User: The target is an HPr family phosphocarrier protein from Propionibacteriaceae, with this sequence: MMSRTVVVADPQGVHAMLVHELCQTADEYSSSVWILTQGNRSSLARAVELLALGIRSGTPVKVVADGIDEAEALAAVCALLEFAP

The starting design is a 93-residue minibinder: SKAIFKAFIQLLKEYKEALEKGELSIEEVSKQLRKDILSMKPEDLAEIAEELDPEGKEEFFKLIKELAKGASPEDMKEELERLLDILEKYEEQ

Backbone model:
């Protein structure tokens, strides 16, 4: 199990298009991926739940990946969050 | 307290727009929408349904059931639009 804290770079925060990209990217790996922010948790397997968190630009989030490909999954998801489009 | 409700509507609108712009195919949206619905907790679906009147609630669960099956991608677009029609009535006061 690996984790990394990143700051959400997208000016619109974790909006619907980014949620879609995050969930699709996480699905490419066998590892489970979730985020922790402001006392809340959401699996990247549940798009509606993730979108409902209303995560804003500049918010620190902890990304957690657990599985055989956890290092790759963590890196891919963190890149989507910390680099603005 | 309406965060799940609004998030679900926002996702449905995104899919409808992507279909209209040709950014995603009917098959791609059908697969993704089915996956989004199947991944939702029963209590989140119930929370959405509680915002609706009795007729709307009945039709909501019928549409959710059909979309979760994903048997006919061609039917998905009409089901998505009907679902939005039901839900958008209660999005704003």
């Amino acid at each position: 199990m690996m984790s990394r804290t990143v700051v959400v770079a997208d000016p619109q925060g974790v909006h619907a298009m980014l949620v879609h990209e995050l969930c699709q990217t996480a699905d490419e790996y066998s590892s489970s991926v979730w985020i922790l922010t402001q006392g809340n948790r959401s699996s990247l397997a549940r798009a509606v739940e993730l979108l409902a968190l209303g995560i804003r630009s500049g918010t620190p989030v902890k990304v957690v990946a657990d599985g055989i490909d956890e290092a790759e999954a963590l890196a891919a998801v963190c890149a989507l969050l910390e680099f603005a489009p | 307290s309406k965060a799940i409700f609004k998030a679900f509507i926002q996702l449905l609108k995104e899919y409808k727009e992507a279909l209209e712009k040709g950014e995603l195919s009917i098959e791609e949206v059908s697969k993704q929408l089915r996956k989004d619905i199947l991944s939702m907790k029963p209590e989140d679906l119930a929370e959405i349904a509680e915002e609706l009147d009795p007729e709307g609630k009945e039709e909501f669960f019928k549409l959710i059931k059909e979309l979760a099956k994903g048997a006919s991608p061609e039917d998905m677009k009409e089901e998505l639009e009907r679902l939005l029609d039901i839900l958008e009535k209660y999005e704003e006061q």

How does it sit on the target?

Advisor: Its first helix lays Ile4, Ala7, Phe8 and Leu11 across a hydrophobic patch formed by target Ala47, Val48, Leu51 and Ala52. Binder Gln32 rests against target His20, while binder Lys35 and Lys41 form salt bridges with target Asp27 and Glu49, respectively. All structures and binding effects here are computer predictions, not measurements.

User: What happens with the binder swaps p.Ala7Met and p.Lys35Asn?

Advisor: This candidate is computed to be strongly unfavorable. Methionine may crowd target Leu51 and Ala52, where alanine fits, and asparagine cannot form the salt bridge to target Asp27. The candidate cannot be placed reliably, so both explanations are inferences.

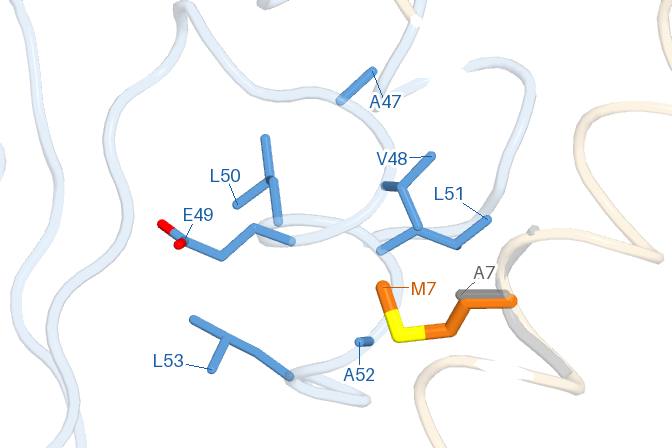
The p.Ala7Met swap is overlaid on the earlier pose near target Leu51 and Ala52, with the old side chain gray, the new one orange and target residues blue. In every panel, a dashed line is a polar contact in that particular model; the discussion ignores those that don't recur across predictions.

User: And p.Lys35Asn with p.Met40Val?

Advisor: That pair comes out behind in the prediction. Valine keeps methionine's contact with target Val48, but binder Asn35 has no lasting partner. The lost salt bridge is a plausible cause, though the pairing cannot isolate it.

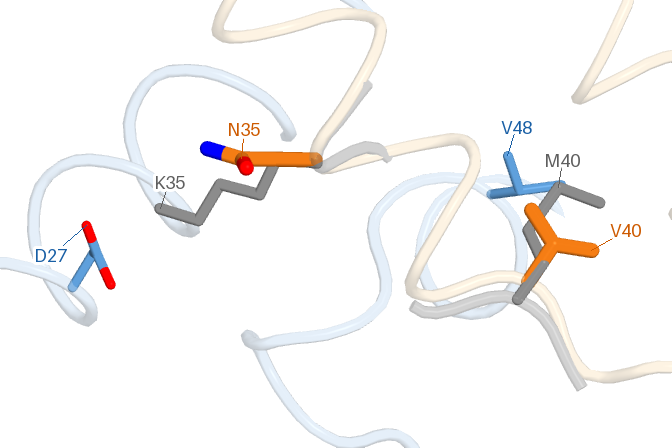
The swaps p.Lys35Asn and p.Met40Val appear with target Asp27 and Val48.

User: What about p.Ile4Arg?

Advisor: It falls far behind in the prediction. Isoleucine nestles against target Val48 and Ala52, whereas arginine only grazes them and Glu49. A long, charged side chain probably suits this nonpolar patch poorly.

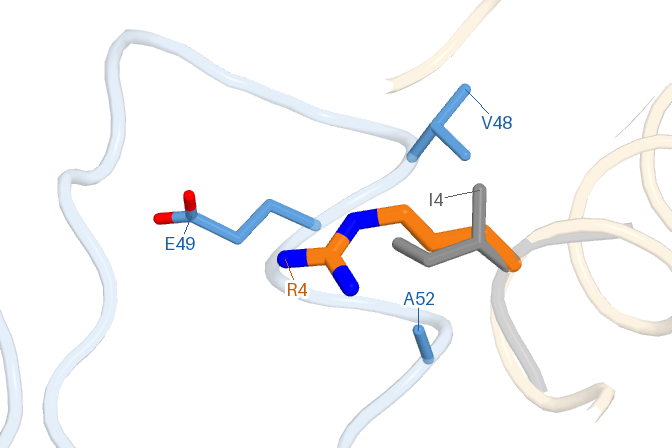
The p.Ile4Arg swap is shown beside target Val48, Glu49 and Ala52.

User: How does p.Tyr15Phe fare?

Advisor: It is computed to be favorable and becomes the template, the running best on which later candidates are built and judged. Tyrosine hardly reaches target His20, but phenylalanine settles against it. Binder Gln32 and Asp36 also gain hydrogen bonds to target Gln24 and His20, respectively, suggesting a closer fit without the hydroxyl.

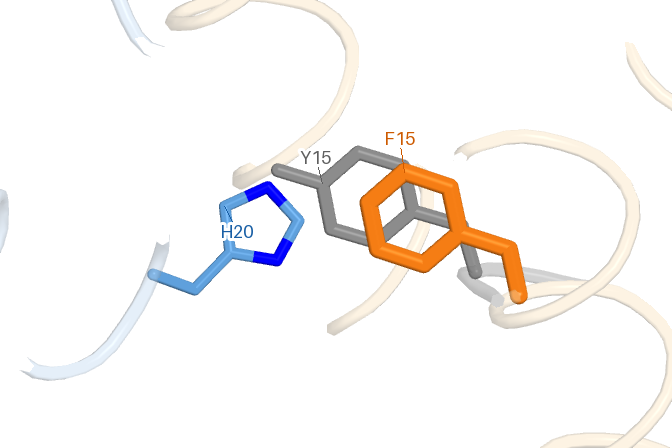
The p.Tyr15Phe swap is shown with target His20.

User: What do p.Ile4Met and p.Lys41Arg do together?

Advisor: They come out about level in the prediction, so the template stays. Binder position 4 shifts its contact from target Ala52 to Val48. Arginine no longer leans on target Arg46, but preserves the positive charge and the salt bridge to target Glu49.

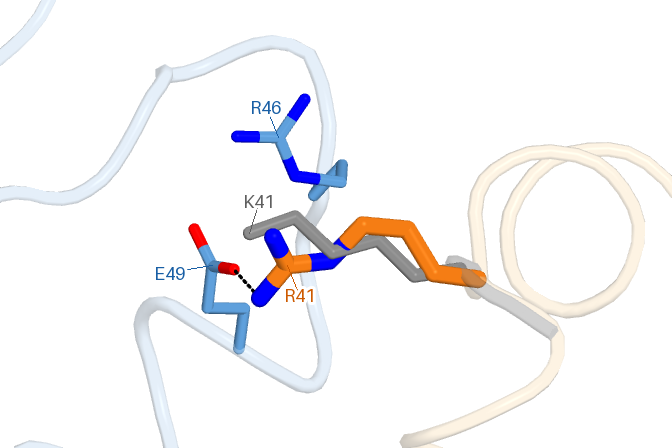
The p.Lys41Arg swap appears with target Arg46 and Glu49.

User: And p.Leu11Asp?

Advisor: The computed effect is strongly unfavorable. In the template, binder Leu11 sits among target Ala16, His20, Val48 and Leu51; with aspartate, no dependable binding arrangement emerges. Burying a carboxylate in these largely nonpolar surroundings is probably costly.

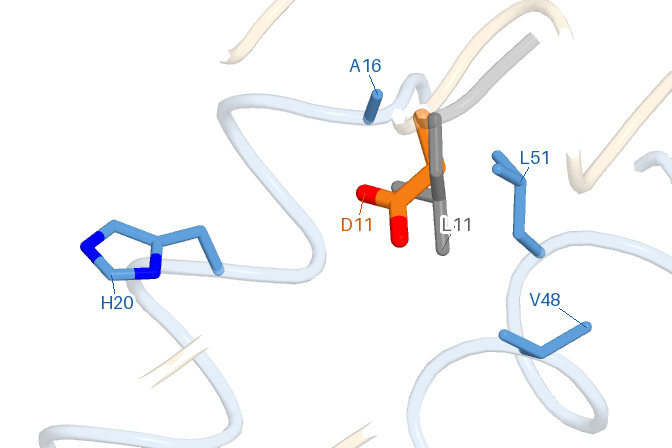
The p.Leu11Asp swap is drawn with target Ala16, His20, Val48 and Leu51.

User: What about p.Phe8Ile with p.Lys35Glu?

Advisor: The prediction puts this candidate behind. Isoleucine still meets target Val48, but glutamate gives up the salt bridge to target Asp27, whose charge it shares. Binder Gln32 also loses its hydrogen bond. New bonds from binder Glu14 to the target backbone apparently do not compensate.

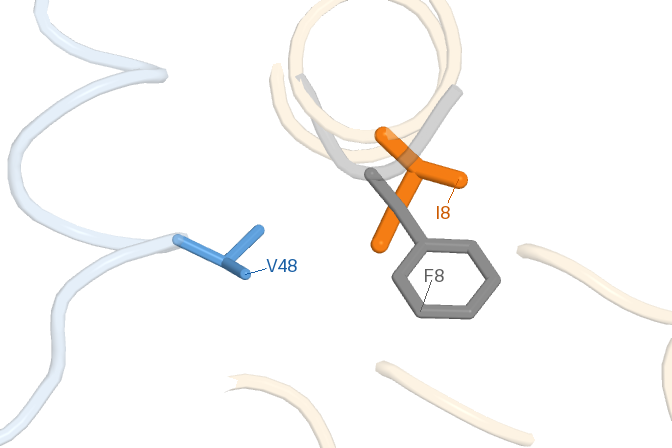
The p.Phe8Ile swap is shown beside target Val48.

User: How does p.Gln32Met do?

Advisor: It comes out ahead in the prediction and joins the template. Methionine stays against target His20 while giving up the hydrogen bond to target Gln24. Binder Phe15 now reaches target Met17, and binder Glu14 bonds to the backbone of target Ala16. A flexible nonpolar side chain may suit the histidine ring better than an amide.

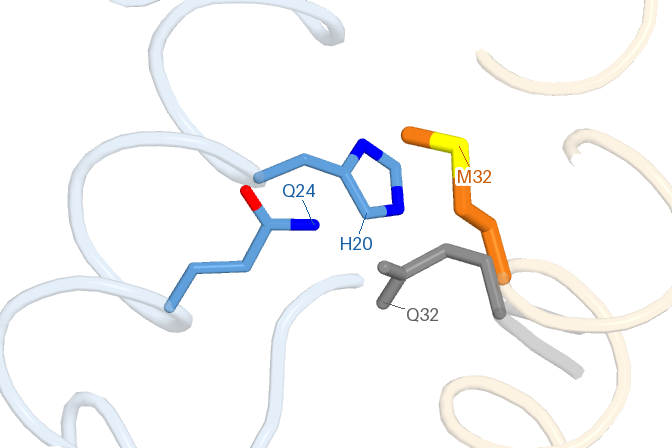
The p.Gln32Met swap appears with target His20 and Gln24.

User: And p.Leu24Tyr with p.Lys41Ser?

Advisor: Together they are computed to be unfavorable. Tyrosine makes fuller contact with target Met17 than leucine does, but serine loses the salt bridge to target Glu49 and only skims Arg46. Those losses may outweigh the gain.

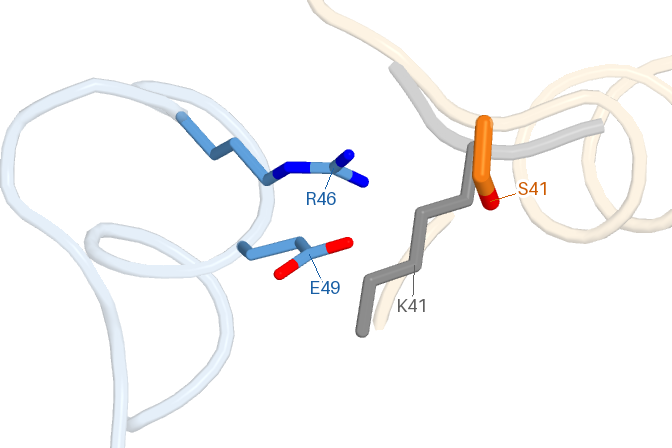
The p.Lys41Ser swap is drawn with target Arg46 and Glu49.

User: What does p.Lys41Trp do alone?

Advisor: It comes out behind in the prediction. Tryptophan lies against target Arg46 without lysine's charge repulsion, yet cannot form the salt bridge to Glu49. Binder Glu14 and Phe15 also lose their recently gained contacts. Bulk seems a poor substitute for positive charge here.

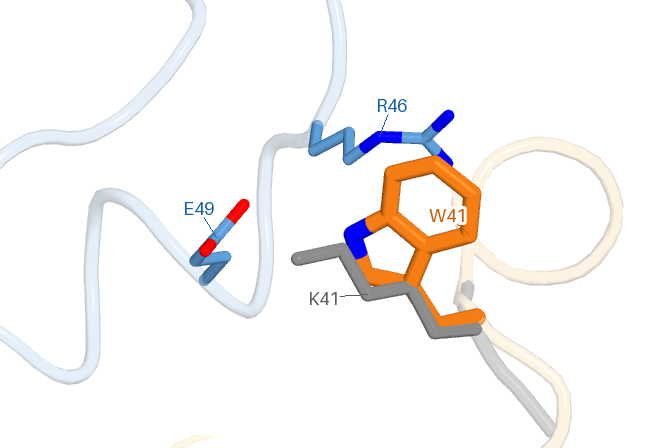
The p.Lys41Trp swap is shown with target Arg46 and Glu49.

User: What about p.Leu24Arg?

Advisor: This swap is computed to be highly unfavorable. Both leucine and arginine merely brush target Met17 from a binder loop, so the contacts do not explain the drop.

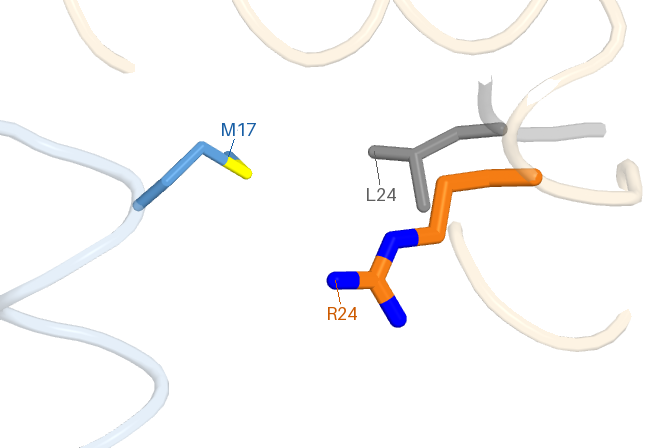
The p.Leu24Arg swap appears near target Met17.

User: And p.Ile4Leu with p.Lys41Ser?

Advisor: The candidate trails the template in the prediction. Leucine rests on target Val48, which the template's isoleucine only grazes, while serine holds no stable target contact. Losing lysine's interactions with target Arg46 and Glu49 is again a possible cause.

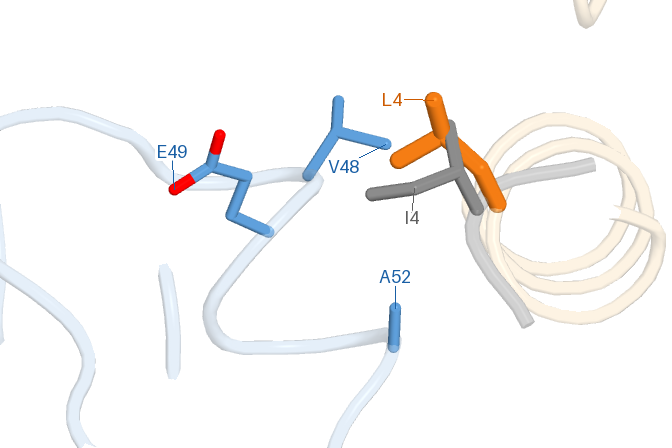
The p.Ile4Leu swap is drawn with target Val48, Glu49 and Ala52.

User: How do p.Asp44Ser and p.Lys65Gly fare?

Advisor: They are computed to be favorable, and both enter the template. Binder Asp44 holds a negative charge near target Glu49, and serine replaces that repulsion with a hydrogen bond. Binder position 65 has no persistent target contact either way. Serine thus offers the clearer explanation, although neither swap is tested alone.

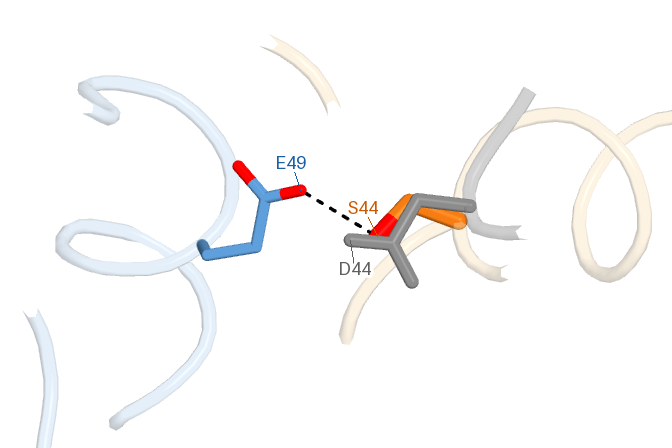
The p.Asp44Ser swap is shown beside target Glu49.

User: What about p.Arg34Gln with p.Lys41Ser?

Advisor: In the prediction, this pair comes out behind. Neither residue at binder position 34 engages the target steadily. Binder Lys41 now bonds to target Glu49 through its own backbone, and serine keeps that bond but loses the contact with target Arg46. Side-chain length may therefore matter too.

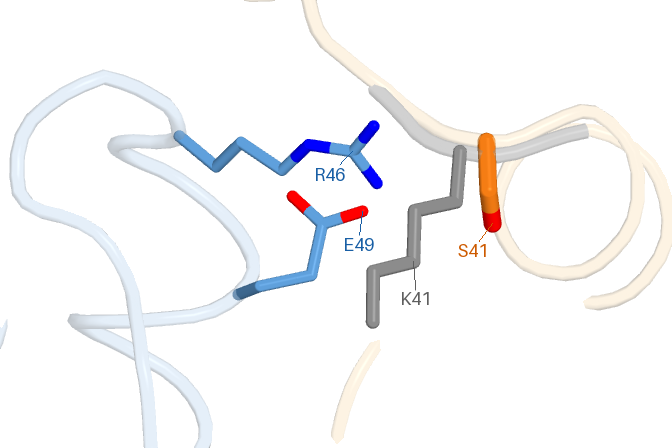
The p.Lys41Ser swap appears alongside target Arg46 and Glu49.

User: And p.Phe8Trp with p.Phe15Met?

Advisor: The prediction places them far behind. Tryptophan still meets target Val48 and methionine still meets target His20, so the contacts leave the result unexplained. The larger ring at binder position 8 or the missing ring at 15 could spoil the fit.

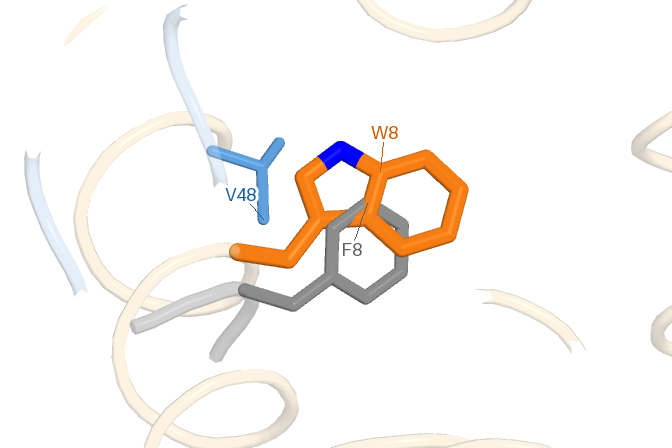
The p.Phe8Trp swap is drawn beside target Val48.

User: What do p.Leu24Lys and p.Asp36Ala do?

Advisor: They come out ahead in the prediction, and both join the template. Lysine lies against target Met17, presumably using its hydrocarbon stem, where leucine has no lasting contact. Alanine gives up aspartate's hydrogen bond to target His20 and lightly brushes Ala47 and Val48. Meanwhile, binder Glu14 gains hydrogen bonds to target His15 and the Ala16 backbone. Neither swap can take sole credit.

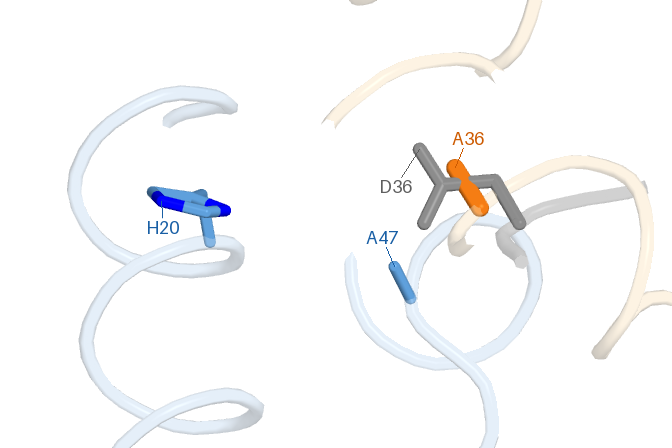
The p.Asp36Ala swap is shown with target His20 and Ala47.

User: Which design is best overall?

Advisor: The current template, which comes out far ahead of the start in the prediction and has a confidently modelled interface. It carries p.Tyr15Phe, p.Leu24Lys, p.Gln32Met, p.Asp36Ala, p.Asp44Ser and p.Lys65Gly.

Its sequence is: SKAIFKAFIQLLKEFKEALEKGEKSIEEVSKMLRKAILSMKPESLAEIAEELDPEGKEEFFKLIGELAKGASPEDMKEELERLLDILEKYEEQ

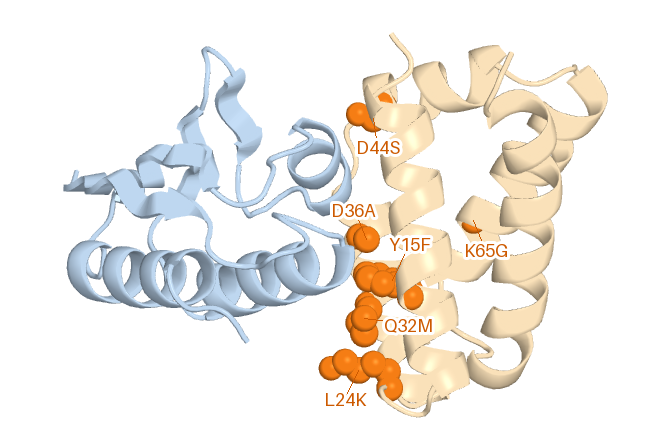
The whole final complex shows the target in pale blue and the binder in pale orange, with side chains that differ from the start as orange spheres.

User: What does this target want from a binder?

Advisor: The predictions favor a nonpolar helix face, with binder Ile4, a small Ala7, Phe8 and Leu11 covering target Val48, Leu51, Ala52 and Ala16. Around target Met17 and His20, they favor the hydrophobic side chains of binder Phe15 and Met32.

Polar contacts complete the modelled interface: binder Lys35 pairs with target Asp27, binder Glu14 bonds to target His15 and the nearby backbone, and a neutral binder Ser44 bonds to target Glu49. Binder position 41 appears to prefer a long, positive side chain.

The predictions argue most directly against Arg4, Asp11, Arg24 and Trp41 in the binder, although Lys24 is accepted alongside Ala36. Paired swaps also suggest avoiding extra bulk at binder positions 7 and 8, serine at 41, and the loss of either the ring at 15 or the positive charge at 35.